User: The target is an Asp23/Gls24 family envelope stress response protein from Microbacterium sp.

Target sequence: MSDLEPLARRVDDALRAVDGVVDVYAARPLAARVLRTTLDADAPLSAVTENTDGLTVEVSIGVTDASPSVDTARRAAIAVGEALGGTPASLTVRVSRVVRDAGAVGAGGVA

Starting nanobody, numbered sequentially along the chain: EVQLLESGGGLVQAGDSLRLSCAASGRTLSTYDVGWFRQAPGKEREFVAAIASDNGKTYYADSVKGRFTISRDNAKNTVYLQMNSLKPEDTAIYYCAAMKFTASGNTVTFSINIYWGQGTQVTVSS

The predicted pose of the binder on its target:
Amino acid sequence: MSDLEPLARRVDDALRAVDGVVDVYAARPLAARVLRTTLDADAPLSAVTENTDGLTVEVSIGVTDASPSVDTARRAAIAVGEALGGTPASLTVRVSRVVRDAGAVGAGGVA
Amino acid sequence: EVQLLESGGGLVQAGDSLRLSCAASGRTLSTYDVGWFRQAPGKEREFVAAIASDNGKTYYADSVKGRFTISRDNAKNTVYLQMNSLKPEDTAIYYCAAMKFTASGNTVTFSINIYWGQGTQVTVSS
């Protein structure tokens, strides 16, 4: 399972390139936070695990409100599918934050 | 279980057109997002085009915009990729992918199962 770390990094990179995705968050925040602070600040944020039927992939993203969140999640799923290179997969995309369109600095602020 | 069969590939010259078909058995494609991906020798698989099940919205890679068109024929349980103005860099194995896109009740979590076809070869000679 640890050998899937390069694939999870490819998934993270693919997500960052998706129009409408403004950030990628740790899919499993406690474990990823410990790993990033103690071992590797570049540890992957997305979770990729292997099972008998293929891969289970979990991702967490922040998106803009310029498009419906479902459209951005669909583009994210396409990008993840590309990154997985034809390996059968079950993918969970969590939209963990919706922020105002680009340049809307107050969308992430606490008023 | 959905099985996908791509067809319509072949050897053509630059500037020619081809239409690829992705036909499904076992399940209707009408509830799946369907995408085309391609893989050239020695390269990673890359996205080409997709069509959404719920609203029919289409998505294209920048490299194919204006030349390729994805469409769906639910009566034939088939998705097509019309490829015009083909270039040698379009040479690849083209794979169909069906993606069952299920939203949670709050639409903040999306589950996707991805099913792949076996591929069809497209070769574009200069």
């Amino acid at each position: 399972m640890s050998d899937l770390e390069p694939l999870a990094r490819r998934v993270d990179d693919a997500l960052r390139a998706v129009d409408g995705v403004v950030d990628v968050y740790a899919a499993r925040p406690l474990a990823a936070r410990v790993l990033r602070t103690t071992l590797d600040a570049d540890a992957p944020l997305s979770a990729v695990t292997e099972n008998t039927d293929g891969l289970t992939v979990e991702v967490s993203i922040g998106v803009t409100d310029a498009s419906p969140s479902v459209d951005t999640a669909r583009r994210a799923a396409i990008a993840v599918g590309e990154a997985l290179g034809g390996t059968p997969a079950s993918l969970t995309v969590r939209v963990s934050r919706v922020v105002r369109d680009a340049g809307a600095v107050g969308a992430g602020g606490v008023a | 279980e959905v099985q996908l069969l791509e067809s319509g590939g072949g050897l053509v010259q630059a500037g020619d057109s081809l239409r690829l078909s992705c036909a499904a058995s076992g399940r209707t494609l009408s509830t799946y997002d369907v995408g085309w991906f391609r893989q050239a020798p020695g390269k990673e698989r890359e996205f080409v085009a997709a069509i959404a099940s719920d609203n029919g919205k289409t998505y294209y890679a920048d490299s194919v915009k204006g030349r390729f068109t994805i469409s769906r024929d639910n009566a034939k349980n088939t998705v097509y990729l019309q490829m015009n103005s083909l270039k040698p860099e379009d040479t690849a194995i083209y794979y169909c992918a069906a993606m069952k896109f299920t939203a949670s009740g709050n639409t903040v979590t999306f589950s996707i199962n991805i099913y792949w076809g076996q591929g069809t070869q497209v070769t574009v000679s200069s």

Advisor: Every gain, loss or neutral effect described here, like every structure, is computed rather than measured.

User: The binder's Asp33, in CDR1, packs against target Arg74 and forms a salt bridge with it. Does D33N sacrifice binding strength?

Advisor: Yes, predicted strength falls sharply, and the mutant cannot be placed reliably on the target. Asparagine is similar in size but neutral, which suggests that the charge facing Arg74 matters.

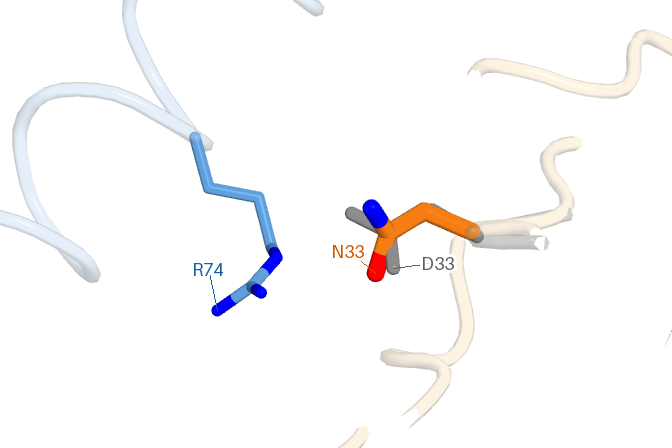
D33N is overlaid on the earlier pose beside target Arg74, with the old side chain gray, the new one orange and target residues blue. Only one of the repeated predictions is pictured each time, with dashes for its possible hydrogen bonds; the text goes by what most predictions agree on, which may be fewer bonds.

User: Binder Tyr59, in CDR2, also rests against target Arg74. Does D33E+Y59I show enhanced affinity over the running best, still the starting design?

Advisor: No, predicted affinity is greatly diminished, and no dependable pose emerges. Glutamate keeps the charge, so its extra length, the loss of the tyrosine ring, or both may be responsible.

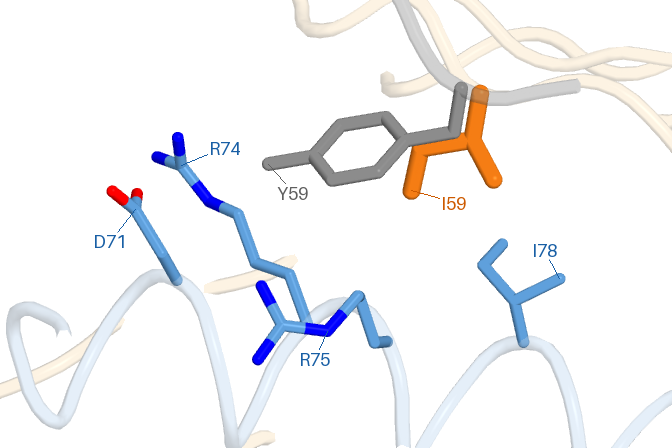
Y59I is shown with target Asp71, Arg74, Arg75 and Ile78.

User: Phe101 in CDR3 contacts target Val70, Ala73 and Arg74. Hypothetically, would F101I make binding worse or better?

Advisor: Better, by prediction, and this becomes the running best. Ile101 keeps only the Arg74 contact, while framework Trp116 gains packing against target Gly81. A smaller side chain may let the binder settle differently along the helix, though the local contacts do not explain the gain.

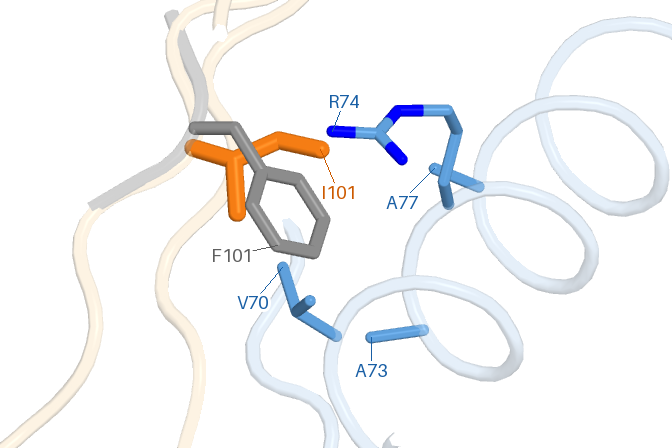
F101I is shown with target Val70, Ala73, Arg74 and Ala77.

User: Ser111 in CDR3 only grazes target Leu91 and Thr92. Does S111Y cost binding strength?

Advisor: No, predicted strength improves, and the substitution is kept. Tyr111 lies against Thr92, probably covering strand surface that serine is too small to reach.

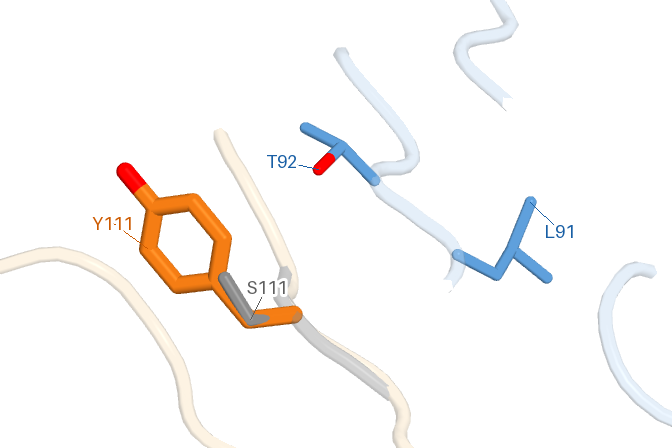
S111Y is shown with target Leu91 and Thr92.

User: Ile114 in CDR3 shares a backbone hydrogen bond with target Ala89. Does the I114H mutant show enhanced affinity over the running best?

Advisor: Yes, modelled affinity is enhanced, and it takes over as the running best. His114 packs against target Pro88 in a shifted pose. Binder Lys57 gains a salt bridge to target Asp71, and binder Phe47 replaces Phe37 against target Glu82. Binder Arg45 and Met99 lose their packing against target Gly85 and Ala77, respectively. The benefit may come from this rearrangement as much as from the ring itself.

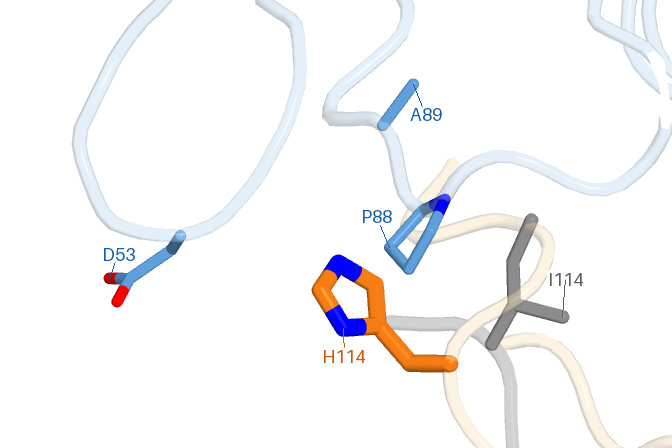
I114H is shown with target Asp53, Pro88 and Ala89, the old binder overlaid on the new pose.

User: Lys57 in CDR2 now pairs with target Asp71 but sits near the target's positive Arg75. Would K57D make binding worse or better?

Advisor: Worse, in the prediction, so lysine stays. Asp57 puts a negative charge beside Asp71. Trading attraction for repulsion probably outweighs a new hydrogen bond from binder His114 to the backbone of target Ala89.

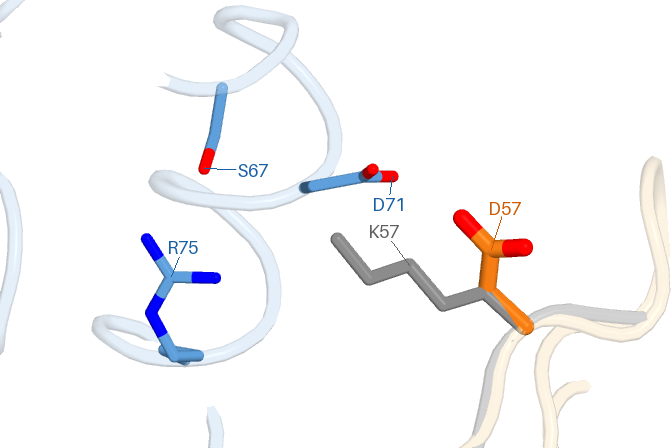
K57D is shown with target Ser67, Asp71 and Arg75.

User: Asn113 in CDR3 hydrogen-bonds to the backbone of target Gly81 and Thr87, and packs against Gly86 and Thr87. Does N113Q sacrifice binding strength?

Advisor: Yes, a large loss is predicted, with no trustworthy pose. Glutamine keeps the amide, but an extra carbon may push it out of register with the backbone where the target helix turns into a loop.

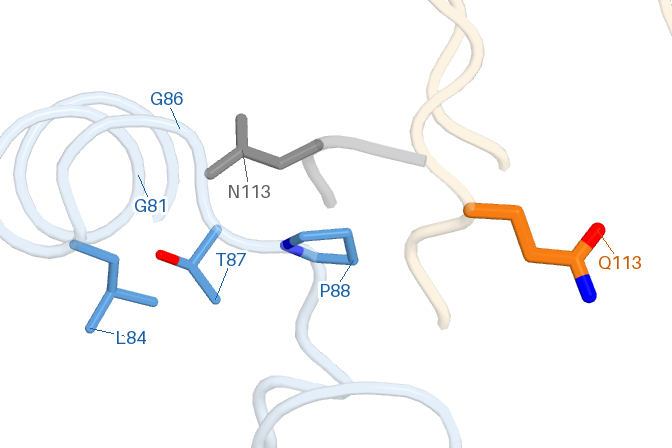
N113Q is overlaid on the earlier pose beside target Gly81, Leu84, Gly86, Thr87 and Pro88.

User: Val108 in CDR3 touches target Val70 and Ala73 and pairs with the backbone of Val93. Does V108T enhance affinity over the running best?

Advisor: No, computed affinity is comparable, and the running best stands. The pose shifts, and Thr108 pairs with the backbone of target Val95. Binder Phe37, Arg45 and Met99 regain their earlier contacts, while the Phe47 packing on target Glu82 and the Lys57 salt bridge disappear. These exchanges may roughly cancel.

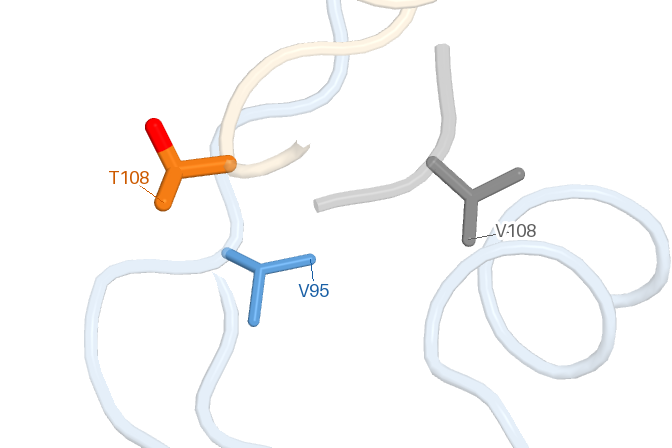
V108T is shown with target Val95, the old binder overlaid on the new pose.

User: Ile112 in CDR3 packs against target Ala89 and Leu91, with a backbone hydrogen bond to Ala89. Would I112V make this a worse binder or a better one?

Advisor: Neither, according to the prediction, so isoleucine remains. Val112 keeps the hydrogen bond and touches target Gly81 and Ala89. Binder His114 gains a hydrogen bond to the Ala89 backbone, while binder Phe110 loses contact with Leu91. Either branched hydrophobic residue seems able to support the backbone pairing.

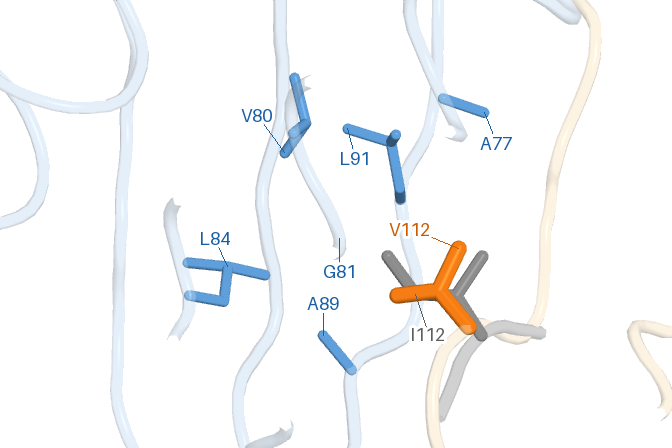
I112V is shown with target Ala77, Val80, Gly81, Leu84, Ala89 and Leu91.

User: Binder Lys57 bridges to target Asp71, and binder Asn113 bonds to the target backbone at Gly81 and Thr87. Does K57Q+N113L give up binding strength?

Advisor: Yes, predicted strength drops steeply, and the pose is uncertain. Glutamine lacks the charge, and leucine's side chain cannot form hydrogen bonds. Either could contribute, since both positions have already suffered from other substitutions.

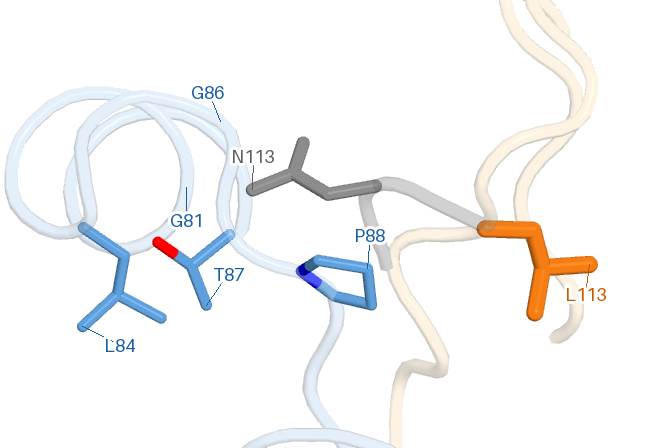
N113L is overlaid on the earlier pose beside target Gly81, Leu84, Gly86, Thr87 and Pro88.

User: Binder Asp33 pairs with target Arg74, while binder Tyr59 now hydrogen-bonds to target Asp71 and lies against Arg74, Arg75 and Ile78. Does D33S+Y59T show enhanced affinity?

Advisor: No, expected affinity is much diminished, without a reliable pose. Two small neutral side chains presumably strip both charge and aromatic cover from Arg74, though their effects cannot be separated.

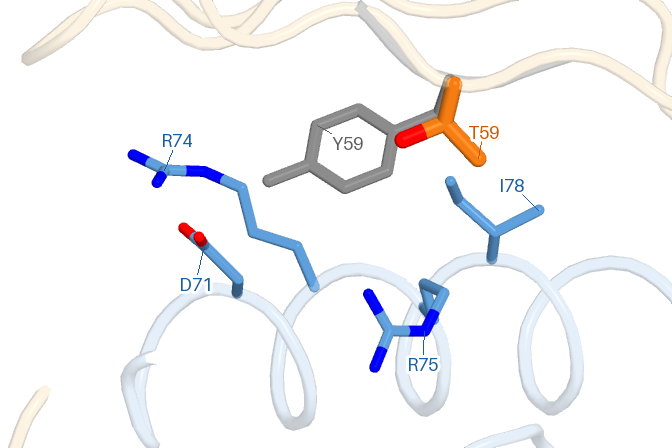
Y59T is overlaid on the earlier pose beside target Asp71, Arg74, Arg75 and Ile78.

User: Binder Val108 contacts target Val70, Ala73 and Val93, and binder His114 touches target Pro88. Hypothetically, would V108T+H114Y make binding worse or better?

Advisor: Better, as modelled, and both substitutions enter the running best. Tyr114 packs against target Ala77, Gly81, Ala89 and Leu91, hydrogen-bonds to the backbone of Ala77 and Gly81, and pairs its own backbone with Ala89. The pose shifts, with Thr108 bonding to target Val95. Binder Phe37 and Arg45 regain their contacts and Phe110 reaches target Ser69, while the Lys57 salt bridge and the Phe47 packing on target Glu82 are lost.

Because V108T alone is neutral, tyrosine probably supplies the gain, at least alongside Thr108. Its ring appears to fill the space between helix and strand while its hydroxyl reaches the helix backbone.

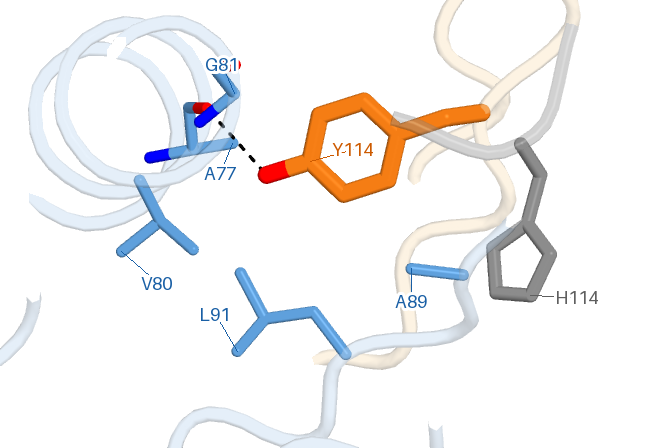
H114Y is shown with target Ala77, Val80, Gly81, Ala89 and Leu91, the old binder overlaid on the new pose.

User: Ile101 in CDR3 leans on target Arg74. Does I101L sacrifice binding strength?

Advisor: No, predicted strength is preserved, though the running best is unchanged. Leu101 makes the same contact, and binder Arg45 adds one with target Gly86. Where this side chain branches seems to matter little.

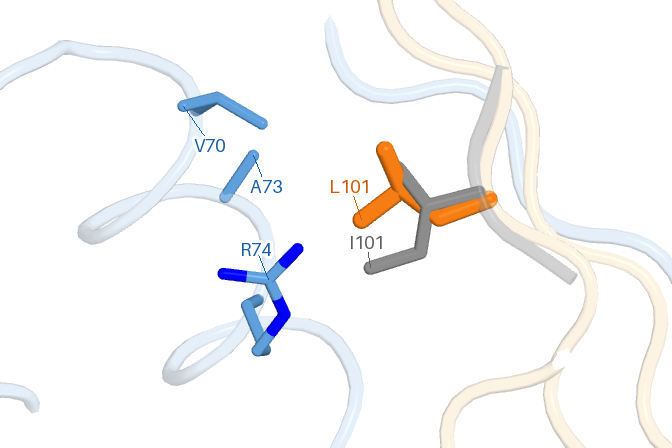
I101L is shown with target Val70, Ala73 and Arg74.

User: Asp54 in CDR2 forms a salt bridge with target Arg74. Phe110 in CDR3 packs against target Ser69, Val70, Ala73 and Val95 and pairs with the Val93 backbone. Does D54N+F110E enhance affinity over the running best?

Advisor: No, computed affinity is far lower, and no convincing pose is found. The mutant removes a charge partner of Arg74 and puts a carboxylate where a ring covers a largely hydrophobic patch. Either or both could explain the loss.

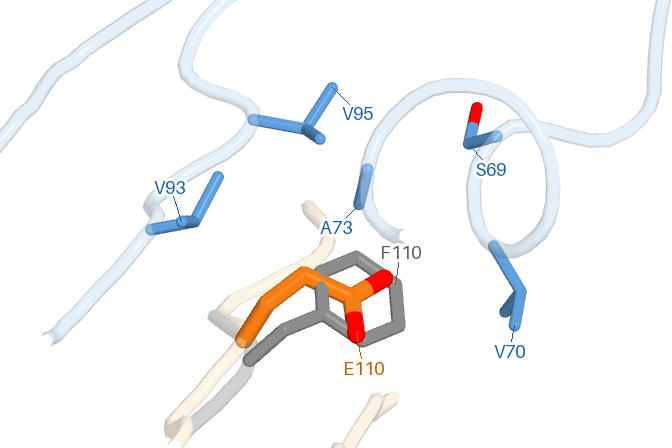
F110E is shown with target Ser69, Val70, Ala73, Val93 and Val95.

User: Ala52 in CDR2 touches target Arg74. Would A52W make binding worse or better?

Advisor: Neither better nor worse is the prediction, so alanine stays. Trp52 packs against Arg74, but binder Tyr59 and Ile101 stop doing so. The large ring apparently just replaces existing contacts.

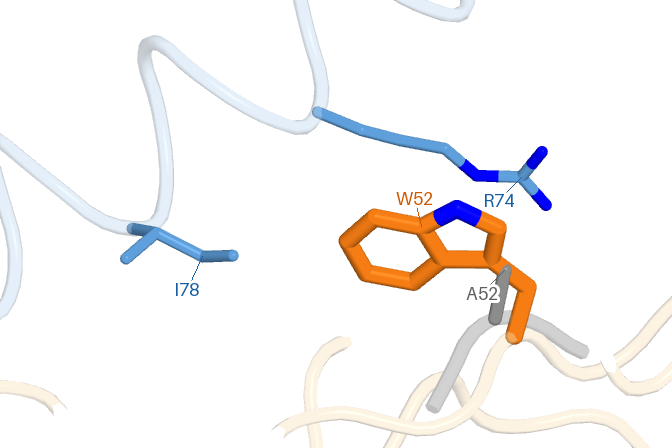
A52W is shown with target Arg74 and Ile78.

User: Tyr114 in CDR3 sits among target Ala77, Gly81, Ala89 and Leu91. Does Y114E cost binding strength?

Advisor: Yes, the predicted cost is large, and tyrosine is retained. Glu114 keeps only the backbone bond to Ala89, although binder Phe47 gains packing against target Glu82. The likely cause is losing the ring's packing and the hydroxyl's bonds while bringing a charge to a nonpolar site.

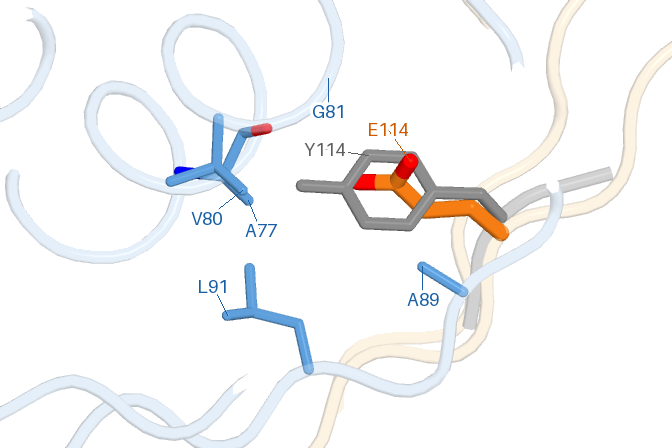
Y114E is shown with target Ala77, Val80, Gly81, Ala89 and Leu91.

User: Which design comes out best overall, and what does this target want from a binder?

Advisor: The best carries F101I+V108T+S111Y+I114Y, all in CDR3. It is predicted to bind far better than the start, with a confidently modelled interface.

Final sequence: EVQLLESGGGLVQAGDSLRLSCAASGRTLSTYDVGWFRQAPGKEREFVAAIASDNGKTYYADSVKGRFTISRDNAKNTVYLQMNSLKPEDTAIYYCAAMKITASGNTTTFYINYYWGQGTQVTVSS

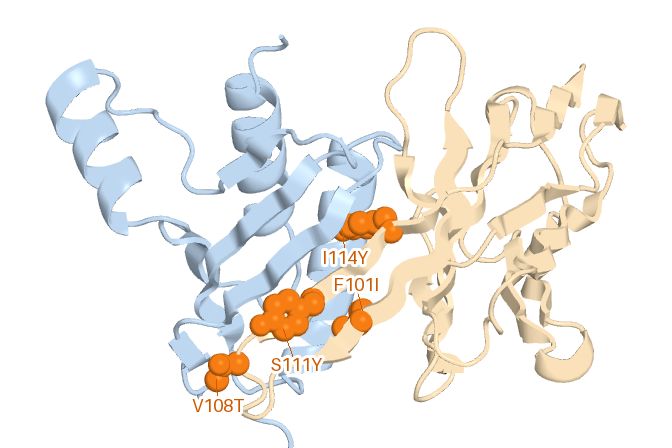
The whole final complex is shown with the target pale blue, the binder pale orange and side chains that differ from the start as orange spheres.

The predictions favor surrounding target Arg74 with negative charge and packing. Binder Asp33 has the clearest support, while Asp54 and Tyr59 look useful but are changed only in double mutants. At nearby position 101, isoleucine or leucine is preferred to phenylalanine, and extra bulk at 52 adds nothing.

They also favor a CDR3 that pairs its backbone with the target strand from Ala89 to Val95, through binder positions 108, 110, 112 and 114. Along it, the favored design has phenylalanine on the hydrophobic patch at 110, tyrosine over target Thr92 at 111, and tyrosine between helix and strand at 114. Valine or threonine is tolerated at 108, and isoleucine or valine at 112.

The predictions argue against neutralizing Asp33, placing an acid at 114 or probably 110, and, at least in the pose adopted with His114, lengthening Asn113 or reversing the charge of Lys57.